Biochemist: How does a small protein grip a sheet covered in greasy, flexible methionines while also satisfying the polar groups among them? That is the problem posed by this DUF3617 domain-containing protein from an unclassified Acidocella.

The target sequence: MHGCYFGHRGSRLALGLLILGLSSGAAGASTLPDRRAGFWQTTMTPTMHMTVNGQVMDRTGQTMVTALCTDPATEALERKKLMSGGCMQSDFVADGNAYDIHGSCPGPHGAAMVSQGKITVDSDTQTEVDFTMTGSGMTIHMVGQSKWLGACPAGVAPGDMGMMQNGTFVKTGNVQNGASKP

The starting minibinder: MTRREILERMMDLLEKFLRLIWSNGSEGIDLFYDFISNFGEVFDDNGNPDDPDSSTLRIHTDDDEVVEFDFDEDDDSLDEVEDAFLRKVRRRR

Structure prediction before any mutation:
């Protein structure tokens, strides 16, 4: 079972798009400044590059806006889930307020899926992410920022996560109950 | 559908699934990796230089099955890829 799934399951990237944008402090919490509890909005813009048999495709995707109601327990849980993912090399190398991120997992065709990026902690209410993943003929570059917007809105509980649509939070899940459970 | 059109539709699917991944916490990482890996496999075993329109997409499920879709020139194949990813998301919940 586990060996058969290894090629793709073993490539769980701990610092995927959501974790970098919503819980940027969780992966290196021992060295990052305190992050304020409350409602965090993450704005992220992907740039996608694909090369297959000499054909090149480039696209800047539409900006995605997500949100998370967080607290210390939620941050700790996200970090625990990240560390149990399997093949992530979680090393943060601090340089002032910037933290280097690296990851490598086995990928298809024997080539590694490599991730590299930086979290910049501007303050306890704002972080920036610049993250690149390369492998399987693709390069995905994510650039974004997370901002603290205050207390979580009425009816939004710690751990609630989702999308922002026209200024309205649309819950898609809760970190404490596993994603996608209301 | 030309190979270029297939690749453009796959970029559309990648962008759609980035939005899904953003809403699914740490389990979204598995979906993100599966999506990226499957894009790299589209032209793997069928990457014949004499037939550049041949393509195959492979999606790994949680039960270690490989679901394989051959794209030829039909938009329905890309719809099946999208549905397979959405089913994979729902099965992990």
């Amino acid at each position: 079972m586990h060996g058969c799934y290894f090629g793709h399951r073993g490539s769980r990237l701990a610092l995927g798009l959501l974790i970098l944008g919503l819980s940027s402090g969780a992966a290196g919490a021992s060295t990052l400044p305190d992050r304020r509890a409350g409602f965090w909005q993450t704005t992220m813009t992907p740039t996608m590059h694909m090369t297959v048999n000499g054909q090149v495709m480039d696209r800047t995707g539409q900006t995605m806006v997500t949100a998370l109601c967080t607290d210390p327990a939620t941050e700790a849980l996200e970090r625990k889930k990240l560390m149990s993912g399997g093949c992530m090399q979680s090393d943060f190398v601090a340089d002032g307020n910037a933290y280097d991120i690296h990851g490598s997992c086995p990928g298809p065709h024997g080539a590694a899926m490599v991730s590299q990026g930086k979290i910049t902690v501007d303050s306890d209410t704002q972080t920036e992410v610049d993250f690149t993943m390369t492998g399987s003929g693709m390069t995905i570059h994510m650039v974004g920022q997370s901002k603290w917007l205050g207390a979580c809105p009425a009816g939004v509980a710690p751990g609630d996560m989702g999308m922002m649509q026209n200024g309205t939070f649309v819950k898609t899940g809760n970190v404490q109950n596993g994603a996608s459970k209301p | 559908m030309t190979r270029r059109e297939i690749l453009e539709r796959m970029m559309d699917l990648l962008e759609k699934f980035l939005r899904l991944i953003w809403s699914n916490g740490s389990e979204g990482i598995d979906l993100f990796y599966d999506f990226i890996s499957n894009f790299g496999e589209v032209f793997d075993d069928n990457g014949n230089p004499d037939d550049p329109d041949s393509s195959t997409l492979r999606i790994h499920t949680d039960d270690d099955e490989v679901v394989e879709f051959d794209f030829d020139e039909d938009d329905d194949s890309l719809d099946e890829v999208e549905d397979a990813f959405l089913r994979k998301v729902r099965r992990r919940r």

Structural biologist: The binder presents two helices to that surface. Every structure and outcome here is computed, with no experiment behind it.

Biochemist: The reference is our best design so far, initially the starting one. How should the E8D, E41M mutant rank against it?

Structural biologist: Level in predicted binding, so neither replacement stays. In the first helix, binder Glu8 lies against target Met57 and hydrogen-bonds through backbone to Arg59; the shorter Asp hardly reaches either. The pose shifts, and the second helix's new Met41 meets target Met138, perhaps compensating.

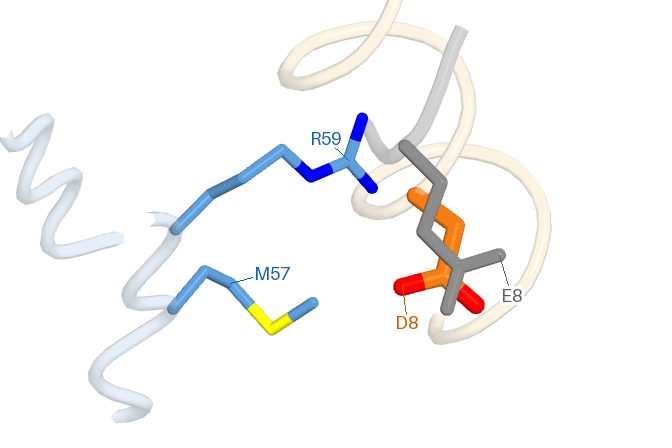
E8D beside target Met57 and Arg59, with the old side chain gray, the new one orange and target residues blue. Each close-up shows one of several predicted models, with close polar atoms joined by dashes; the text goes by what most predictions agree on, which may be fewer bonds.

Biochemist: Which way does binding move with E15T, F39N and F43L?

Structural biologist: Downward, by prediction. Binder Glu15, in the first helix, forms a salt bridge with target Arg59, hydrogen-bonds to the Gln62 backbone and rests on Met48 and Gly61. Thr is short and uncharged. The second helix also gives up aromatic rings that cover target Met50, Met138 and Val52. No reliable pose emerges, so the cause stays open.

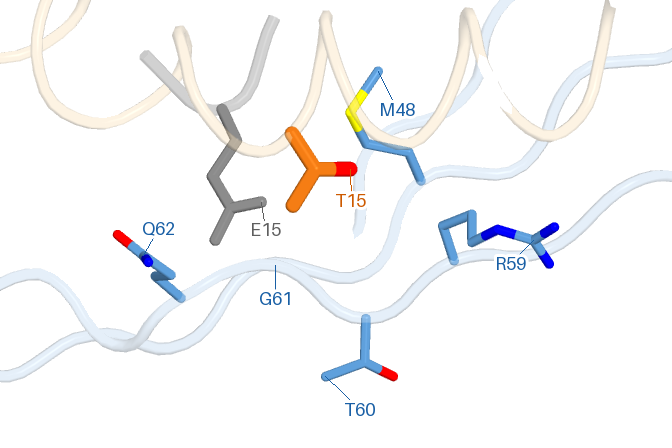
E15T with target Met48, Arg59 and Gln62.

Biochemist: Is binding gained or reduced with L7K, E15S and R92L?

Structural biologist: Reduced, the prediction says, and the pose is uncertain. Leu7, in the binder's first helix, nestles against target Val52, Gln55 and Met57, a largely greasy spot for a lysine. Ser15 cannot make the salt bridge. Removing third-helix Arg92 might ease repulsion from target Arg12, but any benefit is hidden.

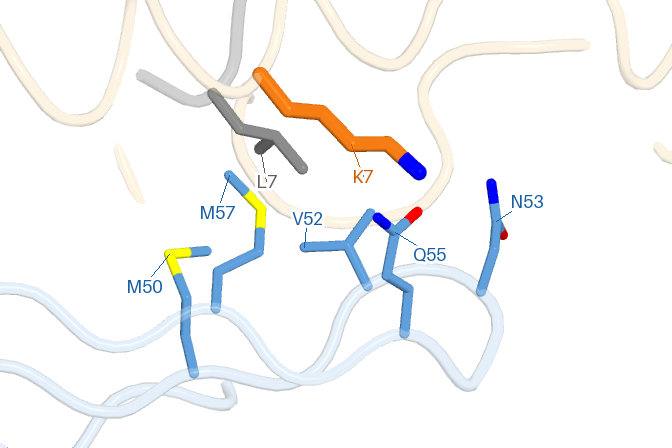
L7K near target Val52, Gln55 and Met57.

Biochemist: Are E15H and D62F likely to strengthen binding?

Structural biologist: No, they are predicted to weaken it. Binder Asp62 sits on a strand without lasting target contact, so suspicion falls on His15, a poor partner for target Arg59. There is no dependable pose to check that against.

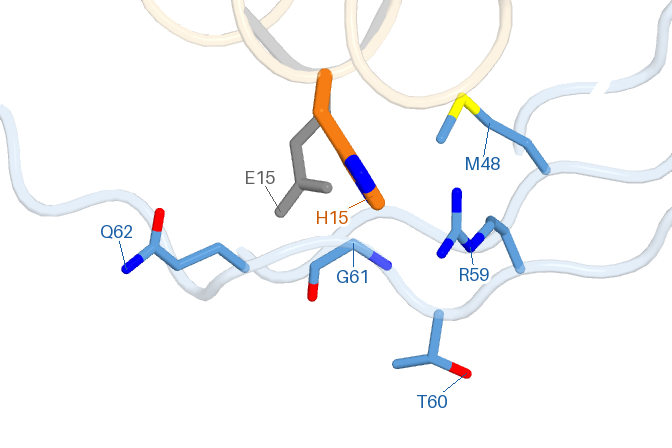
E15H with target Met48, Arg59 and Gln62.

Biochemist: Is the E15Q, I29T, I36Q mutant a better binder than the reference?

Structural biologist: No, a poorer one in the prediction, with its placement unresolved. Gln15 keeps glutamate's length but not its charge. In the second helix, Ile29 only grazes target Leu82, whereas Ile36 covers Met113 and Met138, and both turn polar. Every mutant lacking Glu15 falls behind, which suggests the charge matters, though each carries other replacements.

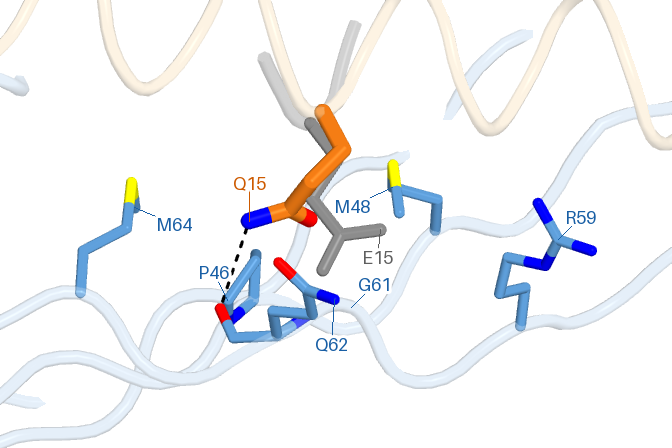
E15Q among target Met48, Arg59, Gln62 and Met64.

Biochemist: Where do N24H, S26N and Y33F rank?

Structural biologist: About level in predicted binding, and they are set aside. Binder Asn24 ends the first helix against target Ala179, loop residue Ser26 brushes Glu78 and Lys81, and second-helix Tyr33 leans on Met113. Phe keeps that ring, but the mutant's pose is too uncertain to interpret.

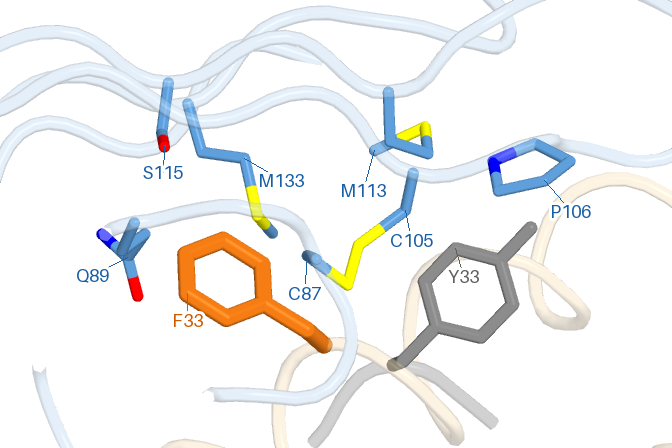
Y33F near target Cys87, Cys105 and Met113.

Biochemist: In which direction do I21V, I36A and D62E take binding?

Structural biologist: The prediction points down. Binder Ile21, in the first helix, and Asp62 have no persistent target contact, and their replacements are conservative. Ala36 probably covers less of target Met113 and Met138, though no trustworthy pose confirms it.

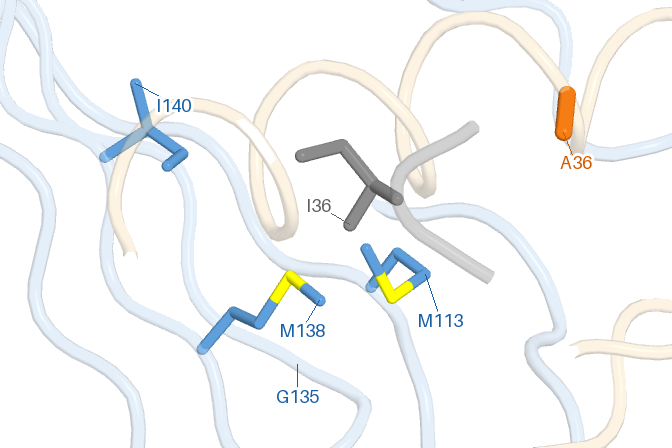
I36A laid onto the earlier design's pose, beside target Met113, Met138 and Ile140.

Biochemist: Do L7Y and L14N gain or lose binding?

Structural biologist: They lose it, as modelled. Tyr may be too bulky for the leucine's place by target Val52 and Met57. Further along that helix, Leu14 lies on target Met48 and Ile140, which offer an amide little. Both explanations are inferences, since the pose is unsettled.

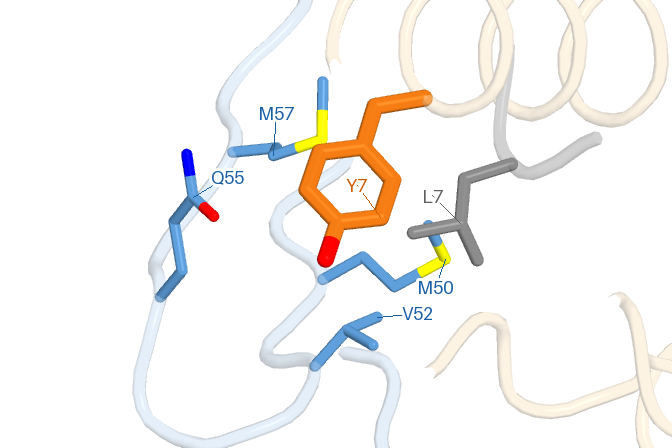
L7Y with target Val52, Gln55 and Met57.

Biochemist: Should I29M, I36T and D44K strengthen binding?

Structural biologist: No, the predicted effect is neutral, and the reference stands. Met29 stays hydrophobic, Thr36 keeps isoleucine's branching, and Lys44 replaces a second-helix aspartate that hydrogen-bonds to target His109. The pose is doubtful, but apparently neither that aspartate nor Ile36 is indispensable.

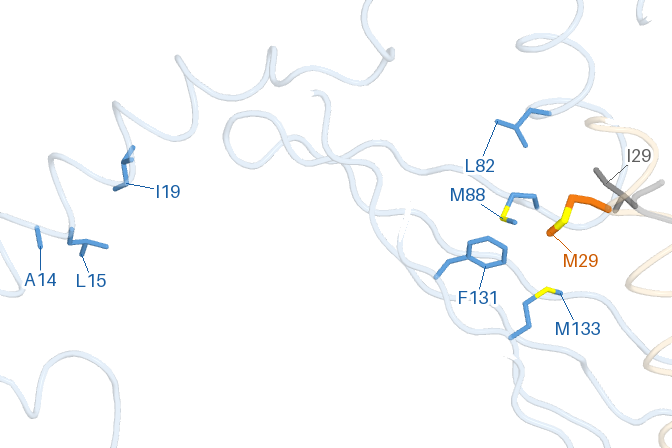
I29M near target Leu15, Leu82 and Met133.

Biochemist: Does Y33F with D34E make a better binder?

Structural biologist: Yes, a better predicted binder, and it becomes the reference. The pose shifts, and binder Phe33 adds target Cys87 and Cys105 to its Met113 contact, while Phe43 gains Met50 and Met138. Neighbouring Glu34, like the aspartate, makes no stable contact. Shedding the hydroxyl plausibly suits these sulfur-rich surroundings, but Y33F also appears in a level mutant, so it cannot take sole credit.

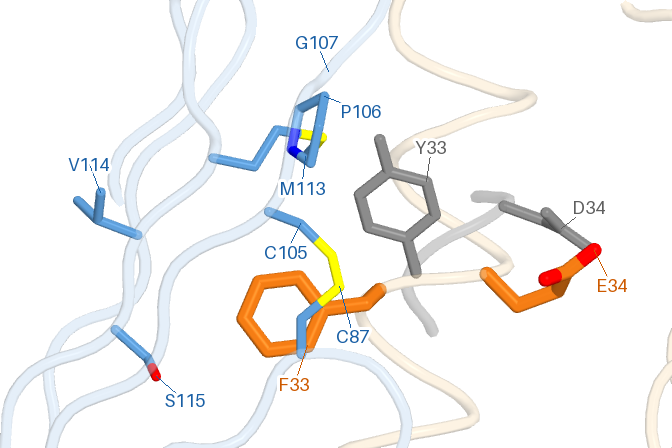
Y33F and D34E, with target Cys87, Cys105 and Met113.

Biochemist: How does L7T, L20F, F33L compare with this reference?

Structural biologist: It ranks below in predicted binding, with no convincing pose. Thr7 offers less hydrophobic surface to target Val52 and Met57, and Leu33 lacks the ring that meets the cysteines. Binder Leu20, a first-helix residue against target Lys181, grows bulkier. Any of these could contribute.

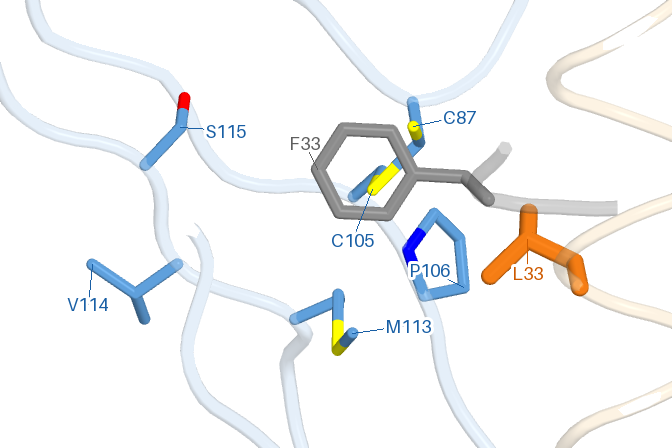
F33L beside target Cys87, Cys105 and Met113.

Biochemist: What direction does binding take with S26G and I36F?

Structural biologist: Upward in the prediction, and both carry forward. The contacts don't readily explain it. Binder Ser26 hydrogen-bonds to target Glu78 and touches Leu82, all of which Gly gives up, and Phe36 merely skims Ser136 and Met138. The binder resettles, bringing its Met10 onto target Met50 and Ile29 onto Met133, while Leu14 leaves Met48 and Ile140. A more flexible loop may permit that move.

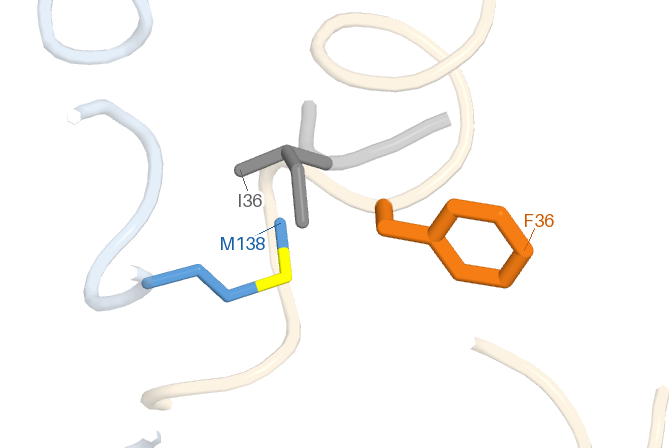
I36F beside target Met138, with the old binder laid onto the new pose.

Biochemist: Is binding gained or reduced by W22V, S37E and G40K?

Structural biologist: Gained, by prediction, giving a new reference. First-helix Trp22 contacts target Met64, Phe131 and Met142; the smaller Val keeps Met64 and finds Ile19. In the second helix, Ser37 and Gly40 scarcely reach the target. Glu37 now lies against target Pro108 and His109 and hydrogen-bonds to Ser136, while Lys40 rests on Val52 and bonds to the Ser136 backbone. Long side chains with polar tips seem suited to this rim, though the pose also moves and no replacement is isolated.

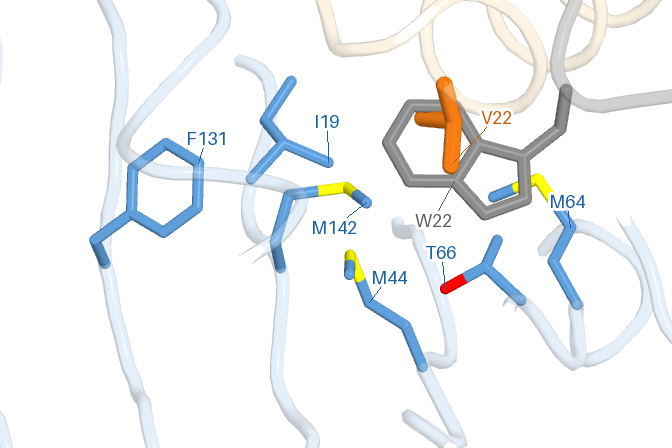
W22V among target Ile19, Met64, Phe131 and Met142.

Biochemist: Are G26S and R92E likely to help?

Structural biologist: No, binding is predicted to weaken. Binder Arg92 sits near the like-charged target Arg12, but also packs against Phe6, and Glu holds no contact at all. The restored Ser26 just brushes target Leu15, and binder Asn24 and Arg90 lose target Ala179 and Ser180. Relieving a repulsion may not repay the lost contacts.

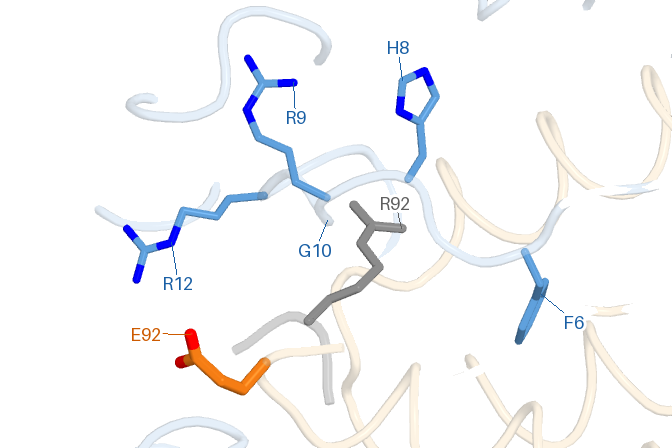
R92E near target Phe6, His8 and Arg12.

Biochemist: Is L7F, D44E, D53E the better binder?

Structural biologist: No, the poorer, as computed. Binder Leu7 now touches target Met50, Val52, Gln55 and Met57; Phe retains only Met57, and the pose shifts, with binder Arg4 and Glu8 leaving that methionine. Glu44 still touches target Asn53 but loses aspartate's hydrogen bond to it. Binder loop position 53 stays clear of the target. Leucine's shape seems to fit best, consistent with the Lys, Tyr and Thr mutants.

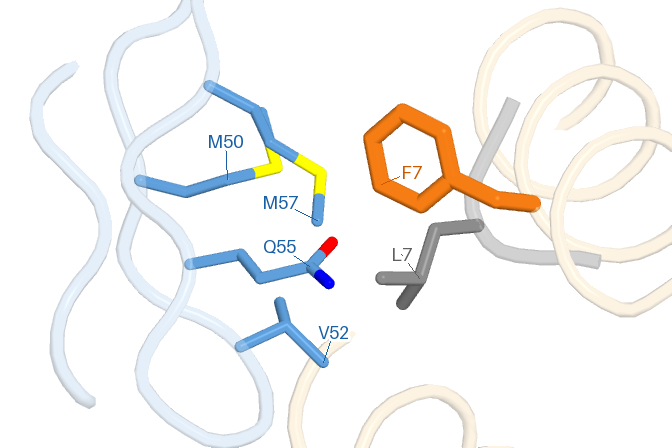
L7F with target Met50, Val52, Gln55 and Met57.

Biochemist: How should N24G, F33A and E37M be ranked?

Structural biologist: Far below the reference in predicted binding, and without a credible pose. Binder Phe33 by now lies among target Pro108, Met113, Met133, Met138 and Ile140, where Ala would probably leave a cavity. Met37 cannot reproduce glutamate's hydrogen bond to target Ser136, and Gly24 removes a side chain beside Ala179. The losses may compound.

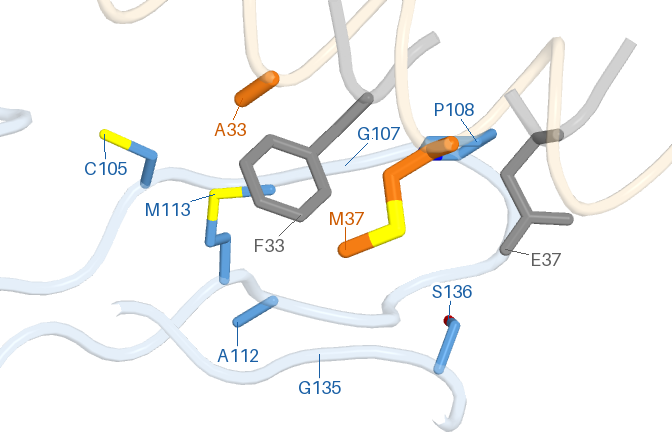
E37M and F33A, with target Pro108, Met113 and Ser136.

Biochemist: Which way does binding go with N38L, D51N and T56L?

Structural biologist: Upward, by prediction, and all are kept. Second-helix Asn38 hardly meets target Cys4, whereas Leu settles against Gly3 and Cys4. Binder Asn51, in a loop, and Leu56, on a strand, now graze target His2. Nonpolar contact with the target's N-terminus may be what helps, even as binder Glu8 loses a salt bridge to target Arg59.

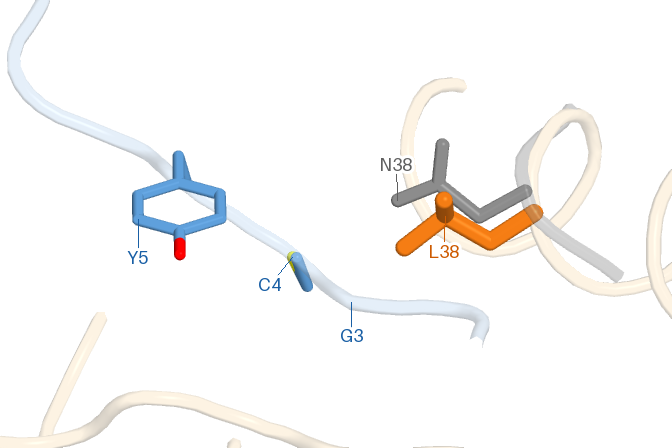
N38L beside target Gly3, Cys4 and Tyr5.

Biochemist: Which design is best overall?

Structural biologist: That last mutant, which is predicted to bind far better than the start and has a confidently modelled interface. It carries W22V, S26G, Y33F, D34E, I36F, S37E, N38L, G40K, D51N and T56L.

Its sequence: MTRREILERMMDLLEKFLRLIVSNGGEGIDLFFEFFELFKEVFDDNGNPDNPDSSLLRIHTDDDEVVEFDFDEDDDSLDEVEDAFLRKVRRRR

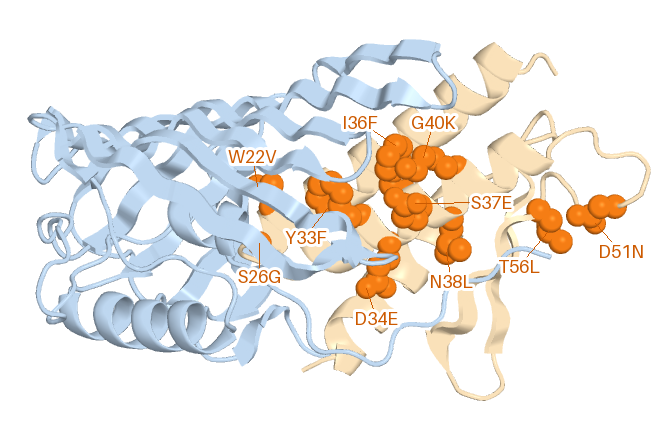
The final complex, with the target pale blue, the binder pale orange and side chains that differ from the start as orange spheres.

Biochemist: So what does this target want from a binder?

Structural biologist: The predictions favor hydrophobic cover for its methionines, edged with polar contacts. On the binder's first helix, that means Leu7 against target Met50, Val52 and Met57, with Met11 and Leu18 over Met48, and acidic Asp12 and Glu15 facing Arg59. On the second, Phe32, Phe33 and Phe36 surround target Met138, with Phe33 reaching Met113 and Met133 and Phe36 ending up against Met50 and Val52. At the rim, Glu37 and Lys40 hydrogen-bond to target Ser136, and Leu38 covers Cys4.

Because the replacements come in groups, individual credit is tentative. Still, the predictions argue against removing the acid at binder position 15, putting polar or aromatic residues at 7, shrinking the ring at 33, or replacing Arg92 merely because a like charge is nearby.